# Changing a minibinder against pilus assembly protein HicB

The target was pilus assembly protein HicB from Gammaproteobacteria, possibly a single domain of it.

Target sequence: MKDSDRYHKWVEWSDEDQVYVGKCPDLITGIHGGDPVALYSELCAVVEDVIIHFQAEARSLPAAKVRPMREVA

Starting minibinder sequence: SLETLLRNLEEQRRKVKGGKSPLMEGIYYLILRILNEVEDVIRSASSVEDAKRRLHKLIREKSDEMYKEFPENFVNYFIMVVLMVMKN

Co-folded model of the target and the binder:
Amino acid sequence: MKDSDRYHKWVEWSDEDQVYVGKCPDLITGIHGGDPVALYSELCAVVEDVIIHFQAEARSLPAAKVRPMREVA
Amino acid sequence: SLETLLRNLEEQRRKVKGGKSPLMEGIYYLILRILNEVEDVIRSASSVEDAKRRLHKLIREKSDEMYKEFPENFVNYFIMVVLMVMKN
Repeated sequence: MKDSDRYHKWVEWSDEDQVYVGKCPDLITGIHGGDPVALYSELCAVVEDVIIHFQAEARSLPAAKVRPMREVA
Repeated sequence: SLETLLRNLEEQRRKVKGGKSPLMEGIYYLILRILNEVEDVIRSASSVEDAKRRLHKLIREKSDEMYKEFPENFVNYFIMVVLMVMKN
């Protein structure tokens, strides 16, 4: 299990912004894009890069608190 | 190359300007101002390695202050933005 697997990540449409938003609230506020599949790939990549940065700086990773679906392990 | 970092910077500026957050709308000014400092670092750097070293220092200094005033995930978003500037 990768460290990034601990953090819930998803893509949703934002009516307010008229764009797709990739979210990982325990780490970052979000990113946006026009292609939801490509955006999810980008979200995973940037989350990995942030985690690698924290590890390189010997910083503790944030707690993983967001769990919208509890029955999936 | 330093030119690659400048292209990455312009891409990040577009993304930040295009991003919207009902809670943090005014704070994009802060990120854009810091990106001006990032540009100054890149343009004054002697090498890509020099630029990246100075940008990592900039990340630490700015993020330490920002954690005092802003939500953690927003500060981490700022860190992500600068990391993307430095990518290849």

All structures and effects on binding described here were computed rather than measured, and the predictions may be mistaken.

1. The first variant carried K87→H, in the loop at the binder's C-terminal end, where the lysine formed a salt bridge with target D49. The predicted effect was negative, and the starting design remained the parent sequence. The histidine only grazed D49. Being shorter than lysine and mostly uncharged at neutral pH, it was probably a poor substitute as a partner for the carboxylate.

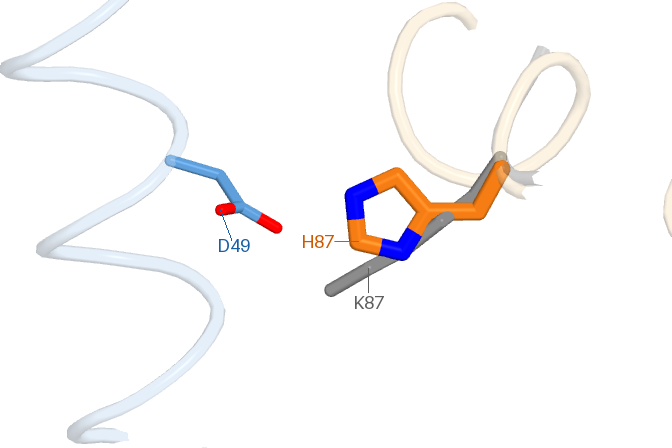
K87→H beside target D49, with the old side chain in gray, the new one in orange and the target in blue. Throughout, dashed lines are the polar contacts of just the one model drawn; only those that persist from model to model count as bonds in the text.

2. P22→L replaced a proline in the binder's first helix that made only slight contact with target E16. The calculation favored this variant, which became the parent sequence. The leucine lay against target V21, G30 and I31, and the neighboring binder residue S21 gained a hydrogen bond to target D17. A branched, nonpolar side chain likely covered this greasy strand-and-loop surface better than the compact proline ring could.

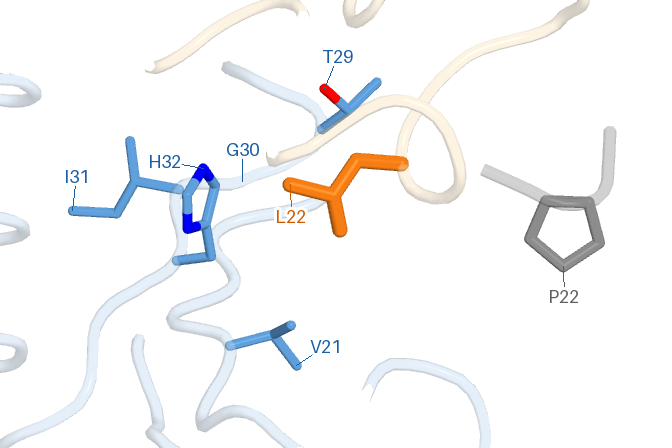
P22→L with target V21, T29, G30, I31 and H32, the old binder laid onto the new pose.

3. K15→N + E72→I + Y77→N + I79→N altered the first and fourth helices together. K15 had a backbone hydrogen bond to target H32 and a salt bridge with target E42, and I79 rested on target H53. E72 brushed target L27 and P62, while Y77 lightly touched target I28, T29 and G30. The predicted effect was strongly negative, and the parent sequence was kept. The variant could not be placed reliably on the target, so its contacts were unknown. Losing the charge at 15 and swapping large nonpolar surfaces for small amides at 77 and 79 were plausible causes, but their effects could not be separated.

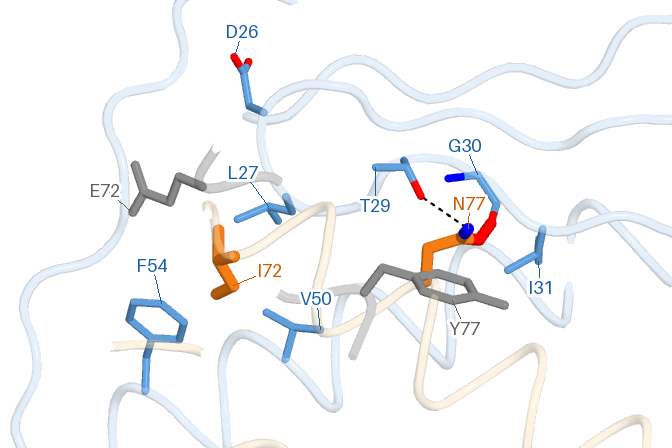
Y77→N and E72→I with target D26, L27, T29, G30, I31, V50 and F54.

4. F74→W enlarged an aromatic residue in the fourth helix that leaned on target T29. This change was disfavored by the calculation and was dropped. The tryptophan still met T29, and binder Y77 even settled against target G30, so the contacts did not explain the result. The larger ring may have been harder to accommodate while reaching no new partner of its own.

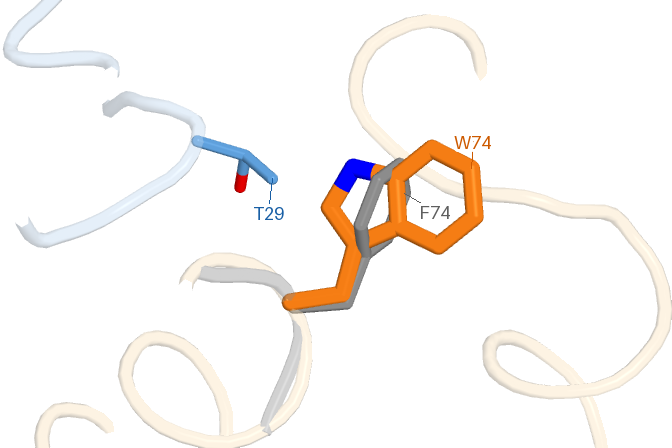
F74→W beside target T29.

5. Farther along the fourth helix, L83→Q changed a leucine that sat against V50 and H53 on the target's helix. The predicted effect was large and negative, so the leucine stayed. Glutamine kept the contact with H53 but lost V50, and binder M84 no longer lay against target D49. The likely reason was that a polar amide could not replace leucine's hydrocarbon tip next to the valine: burying an amide is costly unless it finds hydrogen-bond partners.

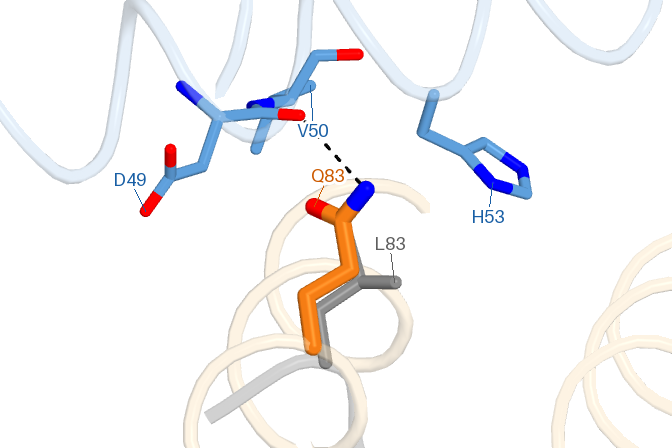
L83→Q with target D49, V50 and H53.

6. S21→F exchanged the first-helix serine that was hydrogen-bonded to target D17. The predicted effect was positive, and this variant became the parent sequence. The phenyl ring spread across target D17, V19, V21 and H32. Binder L22 gave up its contact with target V21, while binder N73 lost its hydrogen bond to the backbone of target P25 and came to rest against target T29. Covering the valines and the histidine with a broad ring was apparently worth more than the serine's hydrogen bond, a role that water can readily fill at a protein surface.

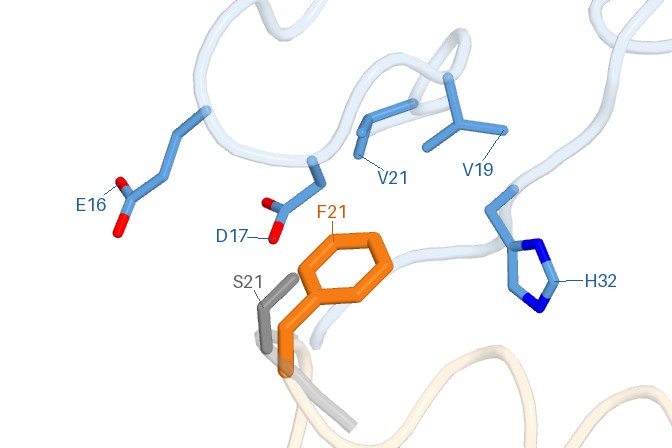
S21→F with target E16, D17, V19, V21 and H32.

7. The next variant combined K17→E + Y29→D + F74→Q + M84→Q. Binder K17, in the first helix, and Y29, in the second, had no lasting contact with the target. F74 leaned on target T29, and M84 lay against target V46 and D49. The calculation favored the combination, and the whole set passed into the parent sequence. Binder E17 and D29 still had no steady partners, and Q74 maintained the contact with T29. Q84 stayed against V46 and added a hydrogen bond to D49. Elsewhere in the binder, L22 gained a backbone hydrogen bond to target T29, Y77 moved against that same threonine, and N73 recovered its bond to the backbone of target P25. Glutamine seemed well matched to position 84, offering methylene groups to the valine and an amide to the aspartate, but no single change could be credited with the gain.

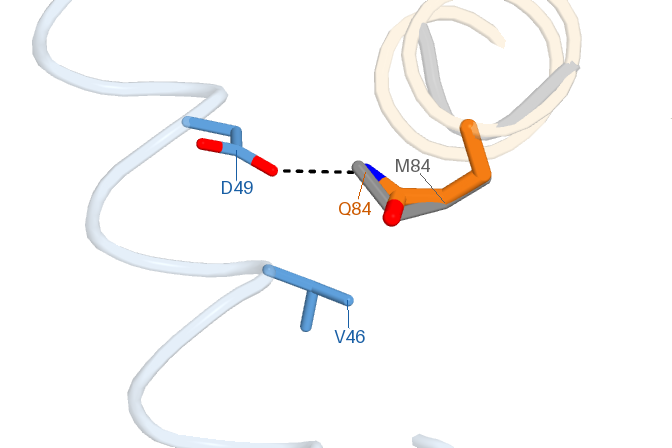
M84→Q with target V46 and D49.

8. Q74→H put an imidazole ring in place of the glutamine that touched target T29. The predicted effect was essentially neutral, and the parent sequence kept Q74. Histidine also rested on T29, although binder Y77 lost its contact there. This position seemed able to hold either medium-sized polar side chain, as might be expected beside threonine, which is itself partly polar.

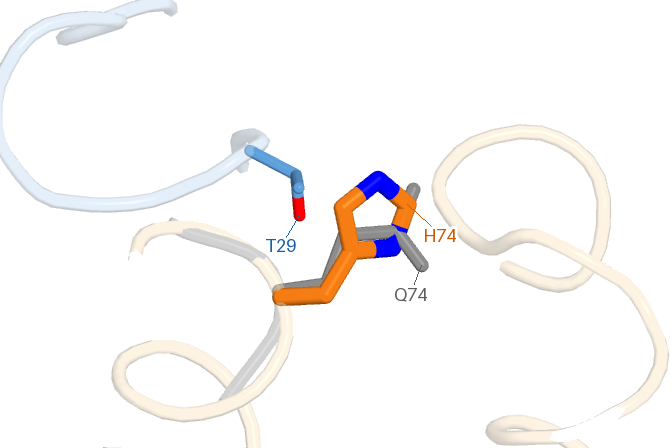
Q74→H beside target T29.

9. G18→N added a side chain to a first-helix glycine that was only marginally in contact with target H32. The calculation neither favored nor disfavored it, and glycine was retained. The asparagine likewise only skimmed H32. There appeared to be room for the amide, but no partner close enough to make use of it.

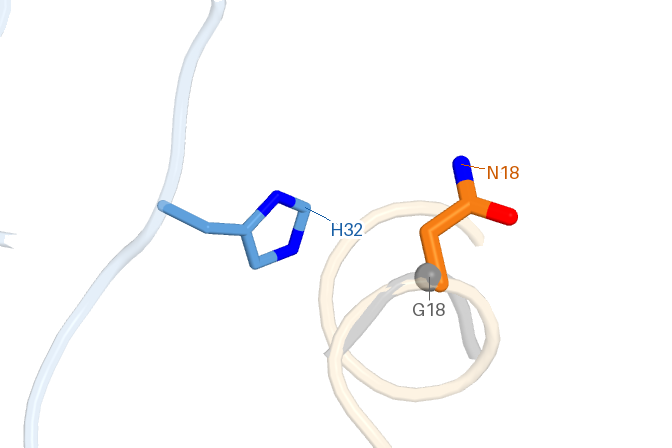
G18→N beside target H32.

10. E72→L replaced a fourth-helix glutamate that brushed target L27. Predicted binding was about the same, leaving the parent sequence unchanged. The leucine settled against target P62, binder D64 formed a salt bridge with target R59, and binder Q74 gained a hydrogen bond to target T29. Binder Y67, however, lost both its hydrogen bond to R59 and its close fit against that arginine. The gains and losses may have canceled, illustrating why a new nonpolar contact has to be judged along with the shifts around it.

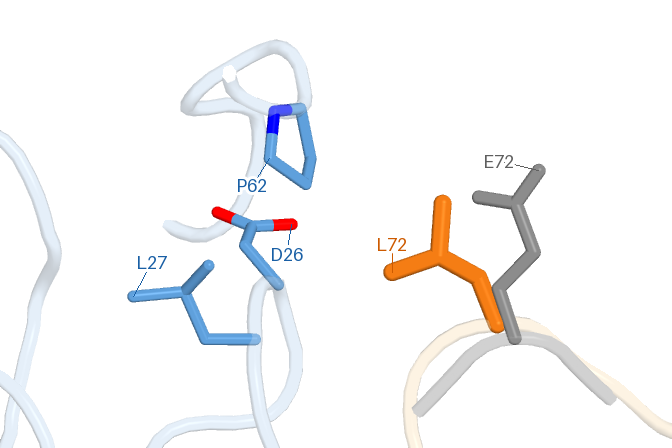
E72→L with target D26, L27 and P62.

11. L22→P restored the original proline. By this stage the leucine lay against target G30 and I31 and made a backbone hydrogen bond to target T29. The reversal was disfavored by the calculation, so L22 remained. Proline held no steady contact with the target. Binder K15 and G19 also lost their backbone hydrogen bonds to target H32, and binder F21 left target V19. Proline lacks both leucine's reach and a backbone NH, and its ring restricts the chain's shape, which could explain why this whole stretch of the binder loosened.

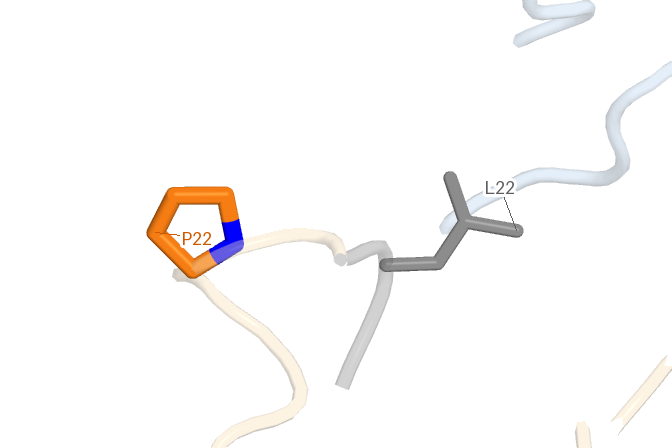
L22→P, with the old binder laid onto the new pose and no target residue near enough to be drawn.

12. K15→R changed the first-helix lysine that had a salt bridge with target E42 and a backbone hydrogen bond to target H32. The predicted effect was negligible, and lysine stayed in the parent sequence. Arginine preserved both interactions and added a hydrogen bond to the backbone of H32. Either long, positively charged side chain seemed able to serve E42, and the extra bond brought no evident advantage.

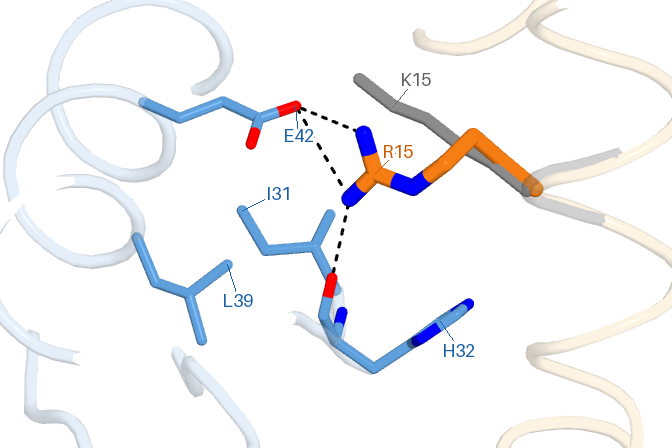
K15→R with target I31, H32, L39 and E42.

13. F21→Y + H56→Y + Q74→V + Y77→F spanned the first, third and fourth helices. F21 covered target D17, V19, V21 and H32, and H56 just reached target H53. Q74 lay against target T29, and Y77 against target T29 and G30. The calculation strongly disfavored this variant, and it was set aside. Y21 left the phenylalanine's site for target I31, and Y56 rested on H53. V74 only grazed T29, as did F77, which also brushed target I28. Binder K20 moved against target H32 and hydrogen-bonded to its backbone, while binder K15 lost its links to H32 and E42 and binder L22 lost target I31. The added hydroxyl at 21 may have displaced the first helix, but the looser fit at 74 and 77 could also have contributed, and these changes were not tested separately.

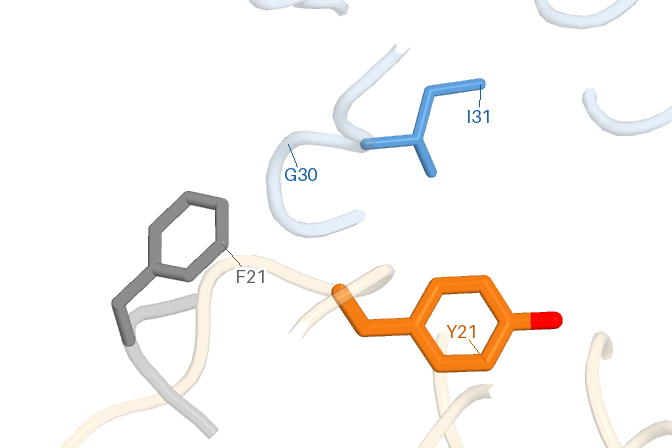
F21→Y with target G30 and I31, the old binder laid onto the new pose.

14. G19→A added a methyl group to the first-helix glycine whose backbone was hydrogen-bonded to target H32. The calculation showed no real preference, so the parent sequence retained G19. Alanine lost that bond and only lightly touched H32, while binder Q74 gained a hydrogen bond to target T29 and binder K87 fitted more closely against target D49. The glycine's bond was apparently dispensable, or its loss was offset by these distant adjustments.

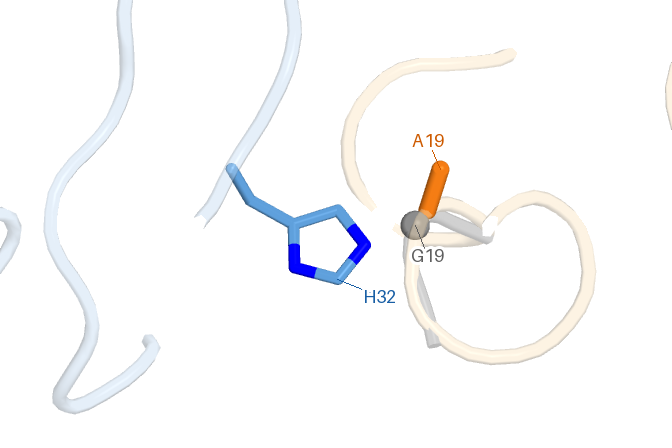
G19→A beside target H32.

15. N73→W + Q74→M + N76→D + L83→R fell entirely within the fourth helix. N73 was hydrogen-bonded to the backbone of target P25, lay against target I28 and T29, and shared a backbone-to-backbone bond with T29. Q74 also touched T29. N76 was hydrogen-bonded to the backbone of target L27 and rested on target F54, while L83 sat against target V50 and H53. The predicted effect was strongly negative, and none of these changes was kept. No dependable bound arrangement emerged. Tryptophan may have been too bulky for the loop, aspartate lacked asparagine's side-chain hydrogen-bond donor, and arginine brought a charge to a site where glutamine had already fared badly. Any of these could have mattered.

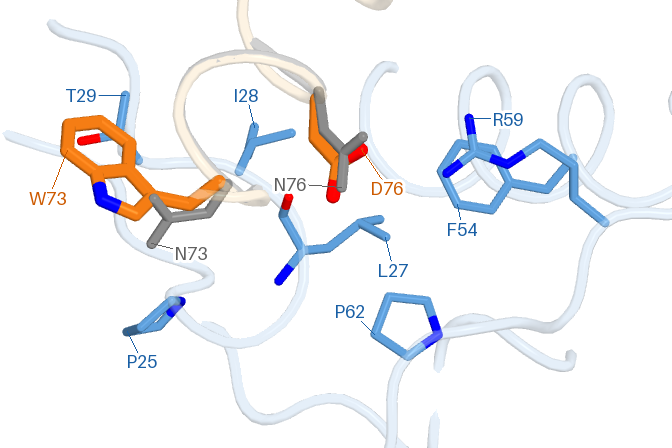
N73→W and N76→D with target P25, L27, I28, T29, F54, R59 and P62, the variant laid onto the earlier design's pose.

16. L22→D placed a carboxylate where the first-helix leucine lay against target G30 and I31 and made a backbone hydrogen bond to target T29. This variant was heavily disfavored by the calculation, and leucine was retained. Aspartate kept the bond to T29, stayed against G30 and added a backbone-to-backbone bond with it, but lost I31. Binder K20 engaged target H32, while binder K15 lost both H32 and E42 and binder F21 lost target D17. A charged group probably suited the surface at I31 poorly, and the new backbone bonds did not compensate. Together with the proline variants, this suggested that leucine's nonpolar side chain helped to seat the first helix.

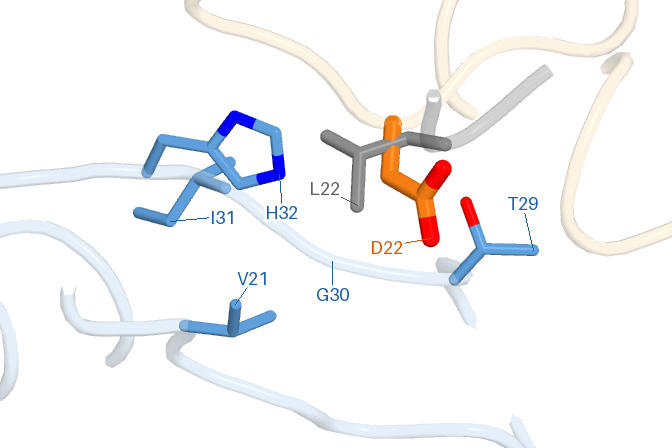
L22→D with target V21, T29, G30, I31 and H32.

The best design overall was variant 7, which differed from the start by K17→E + S21→F + P22→L + Y29→D + F74→Q + M84→Q. Its predicted binding was far better than that of the starting design, and its interface was modelled with confidence.

Final sequence: SLETLLRNLEEQRRKVEGGKFLLMEGIYDLILRILNEVEDVIRSASSVEDAKRRLHKLIREKSDEMYKEFPENQVNYFIMVVLQVMKN

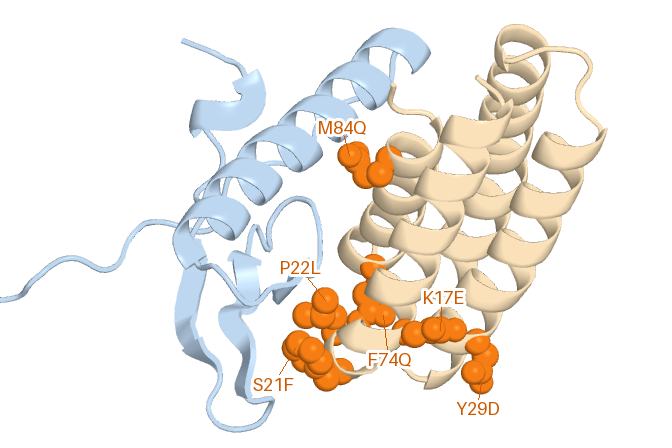
The whole final complex, with the target in pale blue, the binder in pale orange and the side chains that differ from the start as orange spheres.

The predictions favored a binder that covered the target's nonpolar patches and met the neighboring charges with complementary groups. In the first helix, this meant phenylalanine at 21 over target V19, V21 and H32, leucine at 22 against target G30 and I31, and lysine or arginine at 15 for target E42. Along the target's helix, the calculation preferred leucine at 83 against V50 and H53, and lysine at 87 for D49. Glutamine at 84 fitted between target V46 and D49, though it was tested only alongside other changes.

Other contacts persisted without being tested individually. Binder I79 and M80 supplied nonpolar surface to target H53 and to target I31, V46 and V50, respectively. Binder N73 and N76 hydrogen-bonded to the backbone of the target loop from P25 to T29, with Y77 alongside, and binder R60 and Y67 engaged target E57 and R59. The modest changes tried singly at binder positions 18, 19 and 72 made little difference, and position 74 accepted glutamine or histidine. The predictions argued against proline or aspartate at 22, tryptophan at 74, a polar replacement at 83, histidine at 87, and replacing several established contact residues at once.